Engineer: The target is a bacterial acyltransferase: MNGALVMAEERIEIGSHCLISWNVGIADSDFHPLAPAQRIIDAHALAPFFKDRPPRPALRTAPVIISDNVWIGMNAIILKGVTIGENSVVAAGAVVTKSVPANVVVAGNPAVVTKQLDAS

The starting antibody Fv, numbered sequentially along each chain, is: VH: QVQLQQSGPRLVRPSQTLSLTCAISGDSISTRFEAWSWIRQSPSRGLEWLGRTTYFDSLTRDYAVSVKSRITVNPDTSRNQFTLQLNSVTPEDTALYYCARGIFKGLALYFDYWGQGTLVTVSS VL: QSALTQPASVSGSPGQSITISCTGTSSVIAFLDSLSWYQQHPDKAPKVLLYDVNERPSGVSSRFSGSKSGNTASLTISGLQAEDQADYHCSSMTISSNSVFGGGTKLTVL

Co-folded model of the target and the binder:
Amino acid sequence: MNGALVMAEERIEIGSHCLISWNVGIADSDFHPLAPAQRIIDAHALAPFFKDRPPRPALRTAPVIISDNVWIGMNAIILKGVTIGENSVVAAGAVVTKSVPANVVVAGNPAVVTKQLDAS
Amino acid sequence: QVQLQQSGPRLVRPSQTLSLTCAISGDSISTRFEAWSWIRQSPSRGLEWLGRTTYFDSLTRDYAVSVKSRITVNPDTSRNQFTLQLNSVTPEDTALYYCARGIFKGLALYFDYWGQGTLVTVSS
Amino acid sequence: QSALTQPASVSGSPGQSITISCTGTSSVIAFLDSLSWYQQHPDKAPKVLLYDVNERPSGVSSRFSGSKSGNTASLTISGLQAEDQADYHCSSMTISSNSVFGGGTKLTVL
């Protein structure tokens, strides 16, 4: 993996024959709670000099599964709970927020199908 | 208003080829982000997607694994229609056949316009 | 066995709310955020009610709503009317880019 950042809190699976380009981010968690009050608690829990730090709120995680022969373009981001179907291509700079079926090209933020590949 | 009009024989003998045509009005078969599918319905299997032809930059095809060895979906852009050919039929292919327009929205496909349906019986 | 499982039948009285479930197996679980629902009256083609779980096409009554929790999507019909008596089908894409349908649910209005 060419300078890719893989941040697993639960599980990230990568299949055979994948091409993962430079600066790809793959993460199976939200890192911080979405609710504002819970996020304040998390900031206090993580402060390095805060003496009475609260416990971190629970993080939302979901596994990421990248199937065989997937090509992920440079600077793409793969978010929690995403499964990418075999032979699919994630265009450079795409932000994949939902699962991608096999044999397609996805692009953009959020990533959408832009092309169907011929599997034969 | 999009309309899908089906035509084709209603009786096919076992081992022969089932051929159906779906004519499109009010839309173009080559419209980007649209998929043109065949779907059949039987009491034993319910609704069963068979295959599609899809246009993004060119026309492509995708088929259900269960029929992949026997099916062809052919687009005809000059007549604005698409056909189903299902080879080597058996009585298990007896069903009500629909054509349908699918819309790619984001990462998924849903079917917003359907043909009237053609009941095809496979028997000797 | 379908990758999407629906109850065979449900029933309700006029004015009530009813819910129809659609539970996905491993081949579709990741794609349930894109699930669609179809209504089919006897001898008619299916008609789309919802897509992307809860998005309603133009012309579809607001009495139809959708939700998803875990591996199960739900169609809710509020203010049940006699004309709602029909078959209801869920559909999703699979990991292999096929489309699949649930087995269908017959709704009876009592």

Analyst: The structures and the effect of every substitution are computed predictions, not measurements.

Engineer: The first trial is heavy F56N + light S97T. What do those residues touch?

Analyst: Heavy F56, in CDR-H2, lies against target T114, K115 and Q116, while light S97, in CDR-L3, hydrogen-bonds to the backbone of target A102. The variant is predicted to bind far more weakly, with no reliable binding arrangement. Losing the ring's broad contact is a plausible cause, but the two substitutions are not separated.

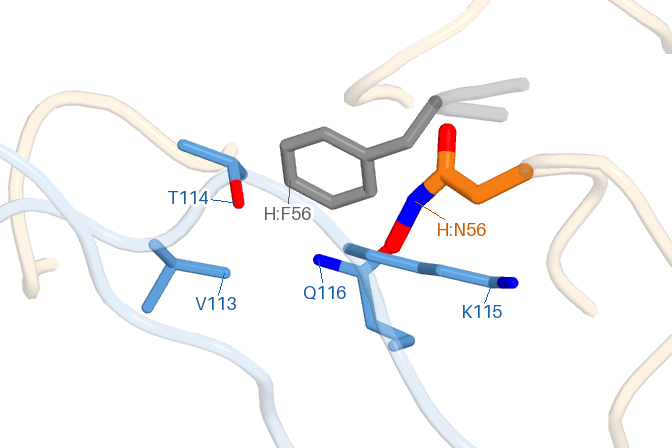
Heavy F56N beside target V113 to Q116, with the old side chain gray, the new one orange and target residues blue. The close-ups each come from a single predicted structure, whose polar contacts are dashed; a bond that most other predictions lack is treated as absent in the text.

Engineer: What about heavy T54N?

Analyst: This CDR-H2 threonine only grazes target Q116. Asparagine is predicted to weaken binding greatly, and the Fv cannot be placed with confidence. So slight a contact does not explain so large a loss.

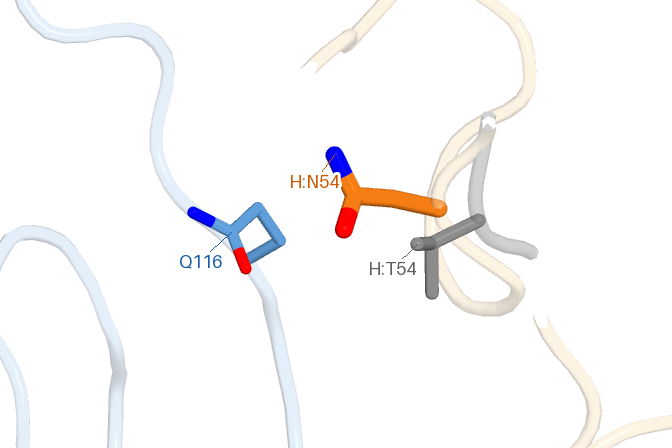
Heavy T54N next to target Q116.

Engineer: And heavy L107H, in CDR-H3?

Analyst: The leucine rests against target K98, V100 and V112. With histidine, the Fv is predicted to bind more weakly, and its contacts are uncertain. Two valines and the hydrocarbon stem of a lysine offer a largely nonpolar surface, which probably suits an aliphatic side chain better than a polar ring.

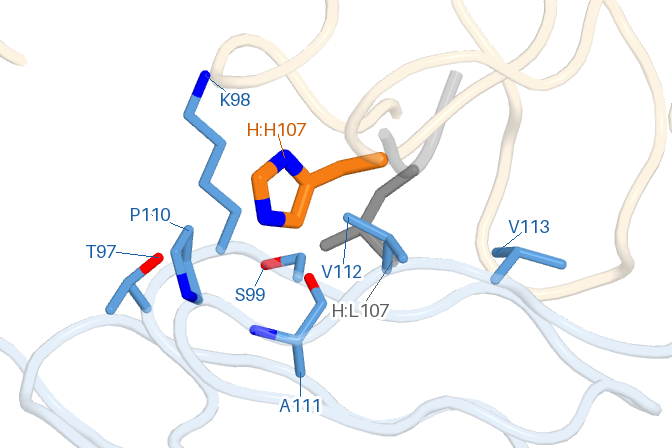
Heavy L107H among target residues including K98, S99 and V112.

Engineer: How does light I95G fare?

Analyst: This CDR-L3 isoleucine touches target T83 and G85 and shares a backbone hydrogen bond with target A102. The variant is predicted to bind more tightly and becomes the parent sequence. The glycine backbone bonds to that of target E86 instead. Heavy D62 gains a hydrogen bond to target N103, and light F31 reaches target T83, while heavy R32 and light S97 lose their bonds to target T114 and A102, respectively. Glycine's small size and flexibility may let the loop settle differently against the target.

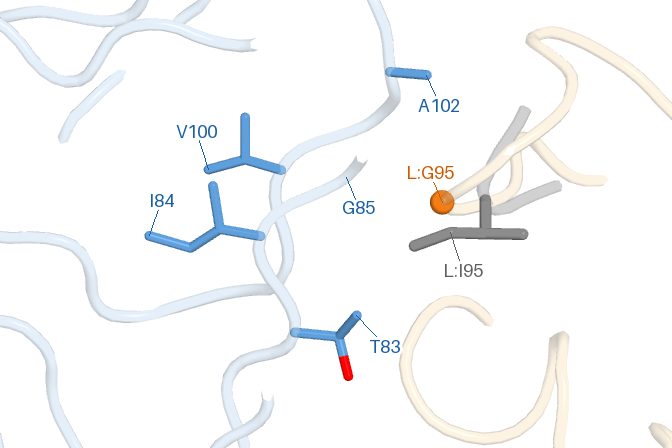
Light I95G near target T83, G85 and A102.

Engineer: What happens next door with light T94N?

Analyst: The backbone of light T94 hydrogen-bonds to that of target A102. The substitution is predicted to weaken binding, so threonine stays. Asparagine makes no lasting target contact, and the bonds from light G95 to target E86 and heavy D62 to target N103 disappear, while those of heavy R32 and light S97 return. The interface seems to slip back toward its starting arrangement.

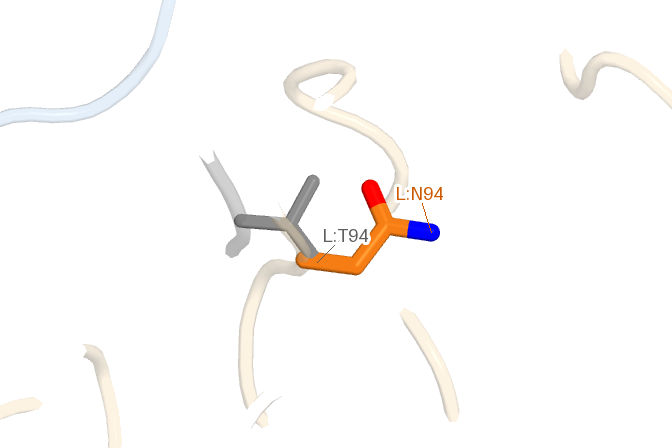
Light T94N, with no target residue close enough to be drawn.

Engineer: What does heavy T60V + heavy F104Y do?

Analyst: Heavy T60, in CDR-H2, hydrogen-bonds to both the backbone and side chain of target Q116 and touches target L117 and D118. Heavy F104, in CDR-H3, leans on target V113. The pair is predicted to weaken binding and is dropped. Valine touches target Q116 and D118 without those bonds, while tyrosine keeps the V113 contact and bonds to Q116. Among other shifts, heavy R52 loses its bond to target Q116, and heavy D62 switches to it from target N103. The new bonds may be poor replacements for the old network, though neither substitution can be blamed alone.

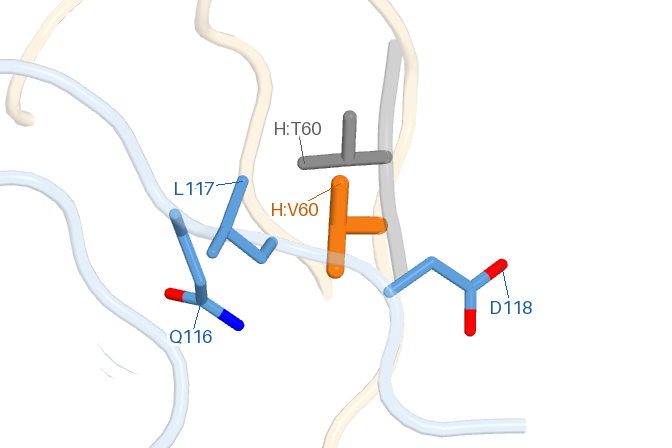
Heavy T60V alongside target Q116, L117 and D118.

Engineer: How about heavy F56V + light F31Y?

Analyst: Heavy F56 covers target T114 to Q116, and light F31, in CDR-L1, contacts target T83, S99, V100 and P101. This variant is predicted to bind much more weakly than the parent sequence, and no dependable complex emerges. Valine may cover too little surface, or tyrosine's hydroxyl may crowd the target's loops, or both.

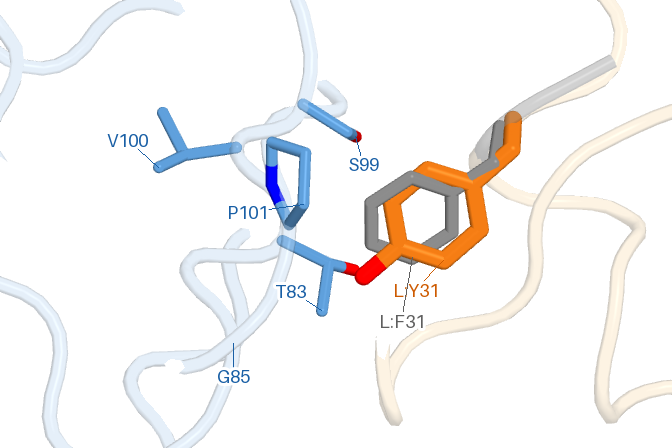
Light F31Y with target T83, G85 and S99 to P101.

Engineer: And heavy F56T by itself?

Analyst: It replaces the same ring over target T114 to Q116. Binding is predicted to weaken, so phenylalanine remains. Threonine still touches target K115 and Q116 and bonds to the Q116 backbone, while heavy F33 picks up target T114. However, heavy R52, T54 and T60 each lose a hydrogen bond to target Q116. The large ring may help align CDR-H2 with this strand, which would also fit the results with asparagine and valine.

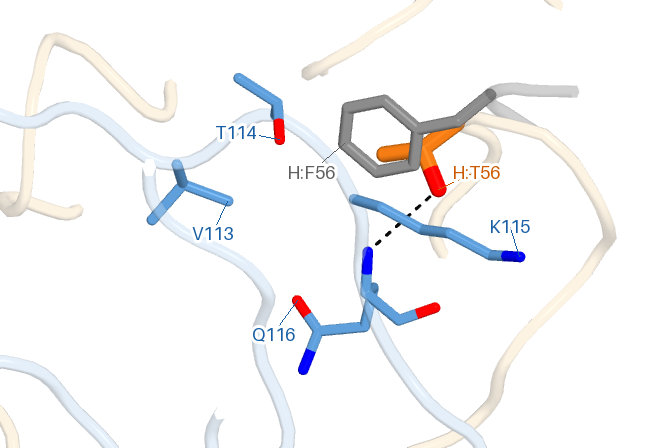
Heavy F56T against target V113 to Q116.

Engineer: What comes of heavy T54S + heavy R61Y?

Analyst: In the parent sequence, heavy T54 touches and hydrogen-bonds to target Q116, and heavy R61 pairs backbone to backbone with target A119. Together the substitutions are predicted to weaken binding sharply, leaving the new contacts unresolved. Serine keeps a hydroxyl and tyrosine keeps the backbone groups, so a change in loop shape is possible, but its source is unclear.

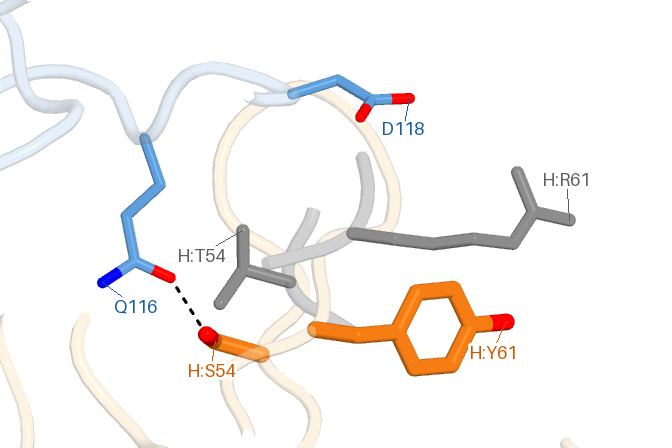
Heavy T54S + heavy R61Y near target Q116 and D118.

Engineer: What does heavy T54H do on its own?

Analyst: It removes that threonine beside target Q116. The Fv is predicted to bind far more weakly and has no well-defined position on the target. Taken with asparagine and, less directly, serine, this suggests that the site depends on threonine's compact, branched shape as well as its polarity.

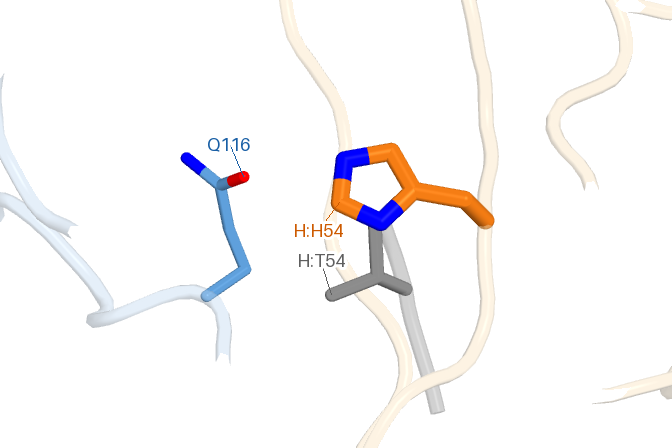
Heavy T54H beside target Q116.

Engineer: How does heavy G106T turn out?

Analyst: This CDR-H3 glycine makes a backbone hydrogen bond with target V113, in a strand. Threonine is predicted to weaken binding severely, and no trustworthy arrangement results. A branched side chain probably obstructs the close backbone approach or disfavors the loop conformation it requires.

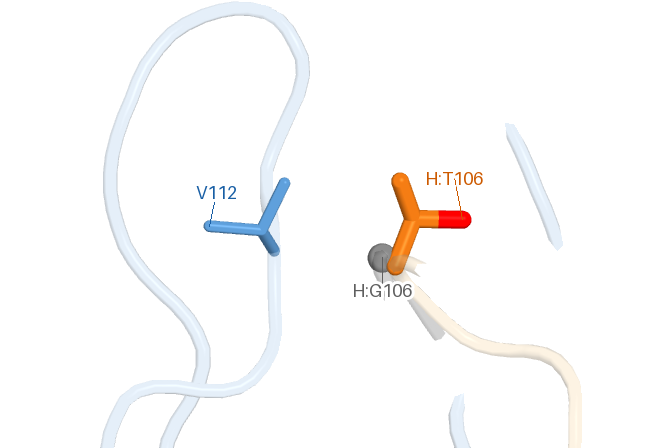
Heavy G106T next to target V112.

Engineer: What about light M93P, in CDR-L3?

Analyst: The methionine sits against target P101. Proline is predicted to strengthen binding and joins light I95G in the parent sequence. It only brushes target P101, and heavy L107 loses a contact with target V106, so the contacts do not explain the gain. Proline's restricted backbone might steady the loop in a useful shape.

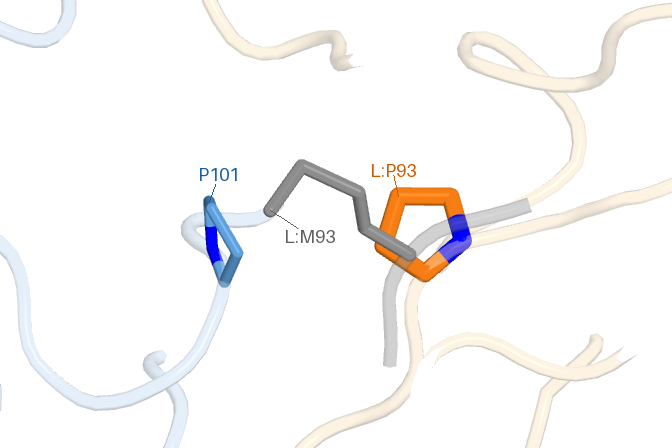
Light M93P beside target P101.

Engineer: And heavy L107V?

Analyst: The leucine now contacts target K98 and V112. Predicted binding is essentially unchanged, and the parent sequence keeps leucine. Valine touches only target K98, so the V112 contact appears dispensable. Given the histidine result, aliphatic character may matter more here than length.

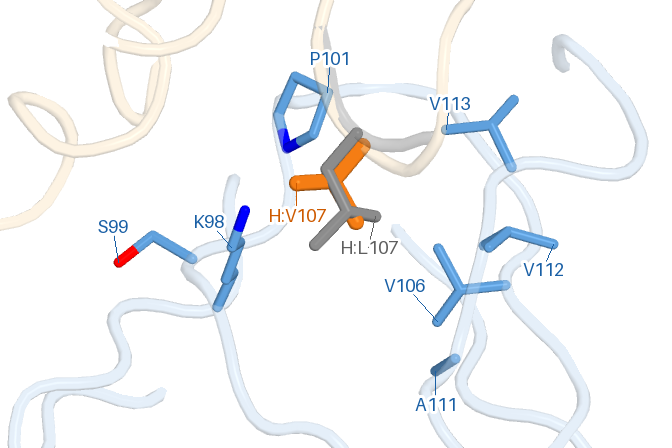
Heavy L107V among target residues including K98, V106 and V112.

Engineer: What is the effect of light F31N + light G95E?

Analyst: Light F31 lies on target T83, S99 and V100, and light G95 bonds to the backbone of target E86. The variant is predicted to bind far more weakly, with a geometry too uncertain to read. Asparagine gives up the aromatic surface, while glutamate brings bulk and negative charge near the acidic target E86. Either could be responsible.

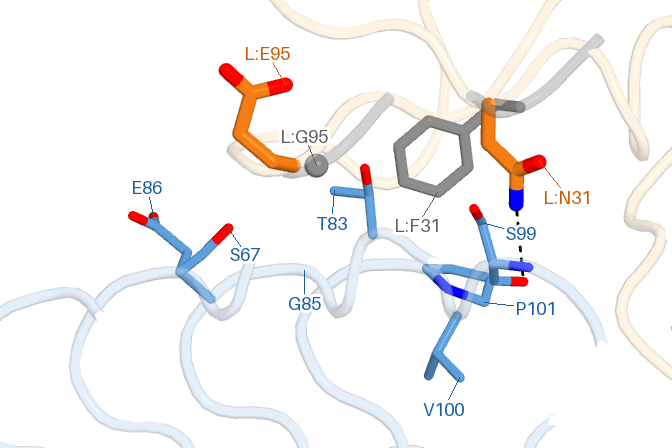
Light F31N + light G95E near target T83, E86, S99 and V100.

Engineer: How does heavy F33G + heavy L107V compare?

Analyst: Heavy F33, in CDR-H1, scarcely reaches target V113, and heavy L107 contacts target K98 and V112. This Fv is predicted to bind more tightly, and both substitutions are kept. Glycine has no persistent target contact, valine retains target K98, and heavy F104 gains a contact with target V104. Since heavy L107V alone makes little difference, the gain points to heavy F33G, by itself or together with the valine. Removing the ring may give heavy F104 room to settle.

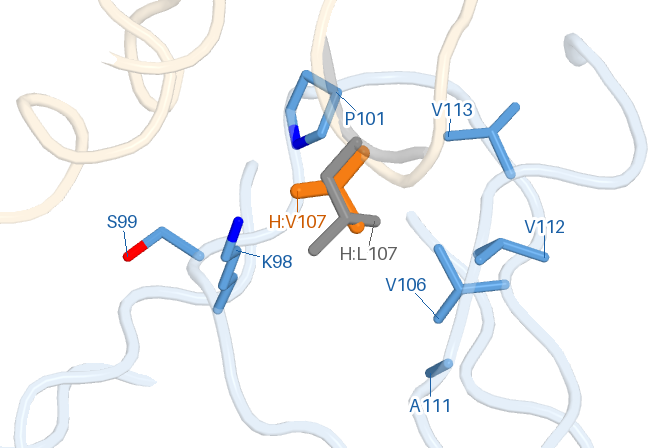
Heavy L107V with nearby target residues including K98, V112 and V113.

Engineer: Which design is best overall?

Analyst: The one carrying heavy F33G + heavy L107V + light M93P + light I95G, which is predicted to bind far more tightly than the start: VH: QVQLQQSGPRLVRPSQTLSLTCAISGDSISTRGEAWSWIRQSPSRGLEWLGRTTYFDSLTRDYAVSVKSRITVNPDTSRNQFTLQLNSVTPEDTALYYCARGIFKGVALYFDYWGQGTLVTVSS VL: QSALTQPASVSGSPGQSITISCTGTSSVIAFLDSLSWYQQHPDKAPKVLLYDVNERPSGVSSRFSGSKSGNTASLTISGLQAEDQADYHCSSPTGSSNSVFGGGTKLTVL

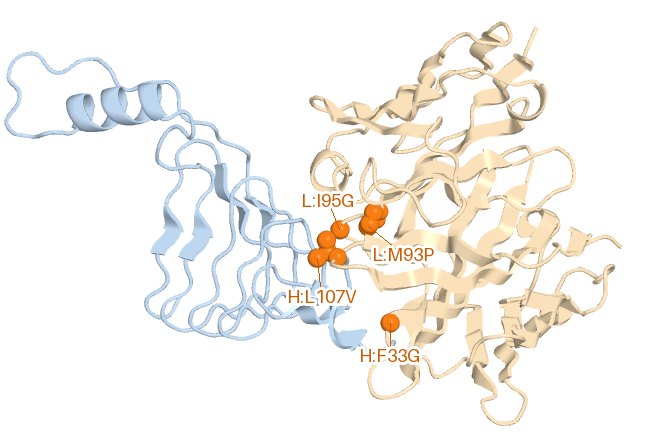
The whole final complex, with the target pale blue, the binder pale orange and side chains that differ from the start as orange spheres.

Engineer: What does this target want from a binder?

Analyst: The predictions favor a close fit along target V113 to Q116. Heavy R52, T54 and T60 surround target Q116 with hydrogen bonds, aromatic heavy F56 covers the strand, and heavy G106 pairs with its backbone. Nonpolar side chains suit heavy 104, where phenylalanine meets target V104 and V113, and heavy 107, where leucine or valine meets target K98. Heavy R32, R61 and D62 add hydrogen bonds to target T114, A119 and N103, respectively.

On the light chain, they favor phenylalanine at 31 against target T83, S99 and V100, glycine at 95 beside target E86, and proline at 93. Those last two, like glycine at heavy 33, suggest that room and loop shape can matter more than side-chain contact.

They argue against replacing heavy T54, F56 or G106, or placing histidine at heavy 107 or asparagine at light 94. Changing heavy T60, heavy R61 or light F31, or putting glutamate at light 95, also looks risky, though that evidence comes only from paired substitutions.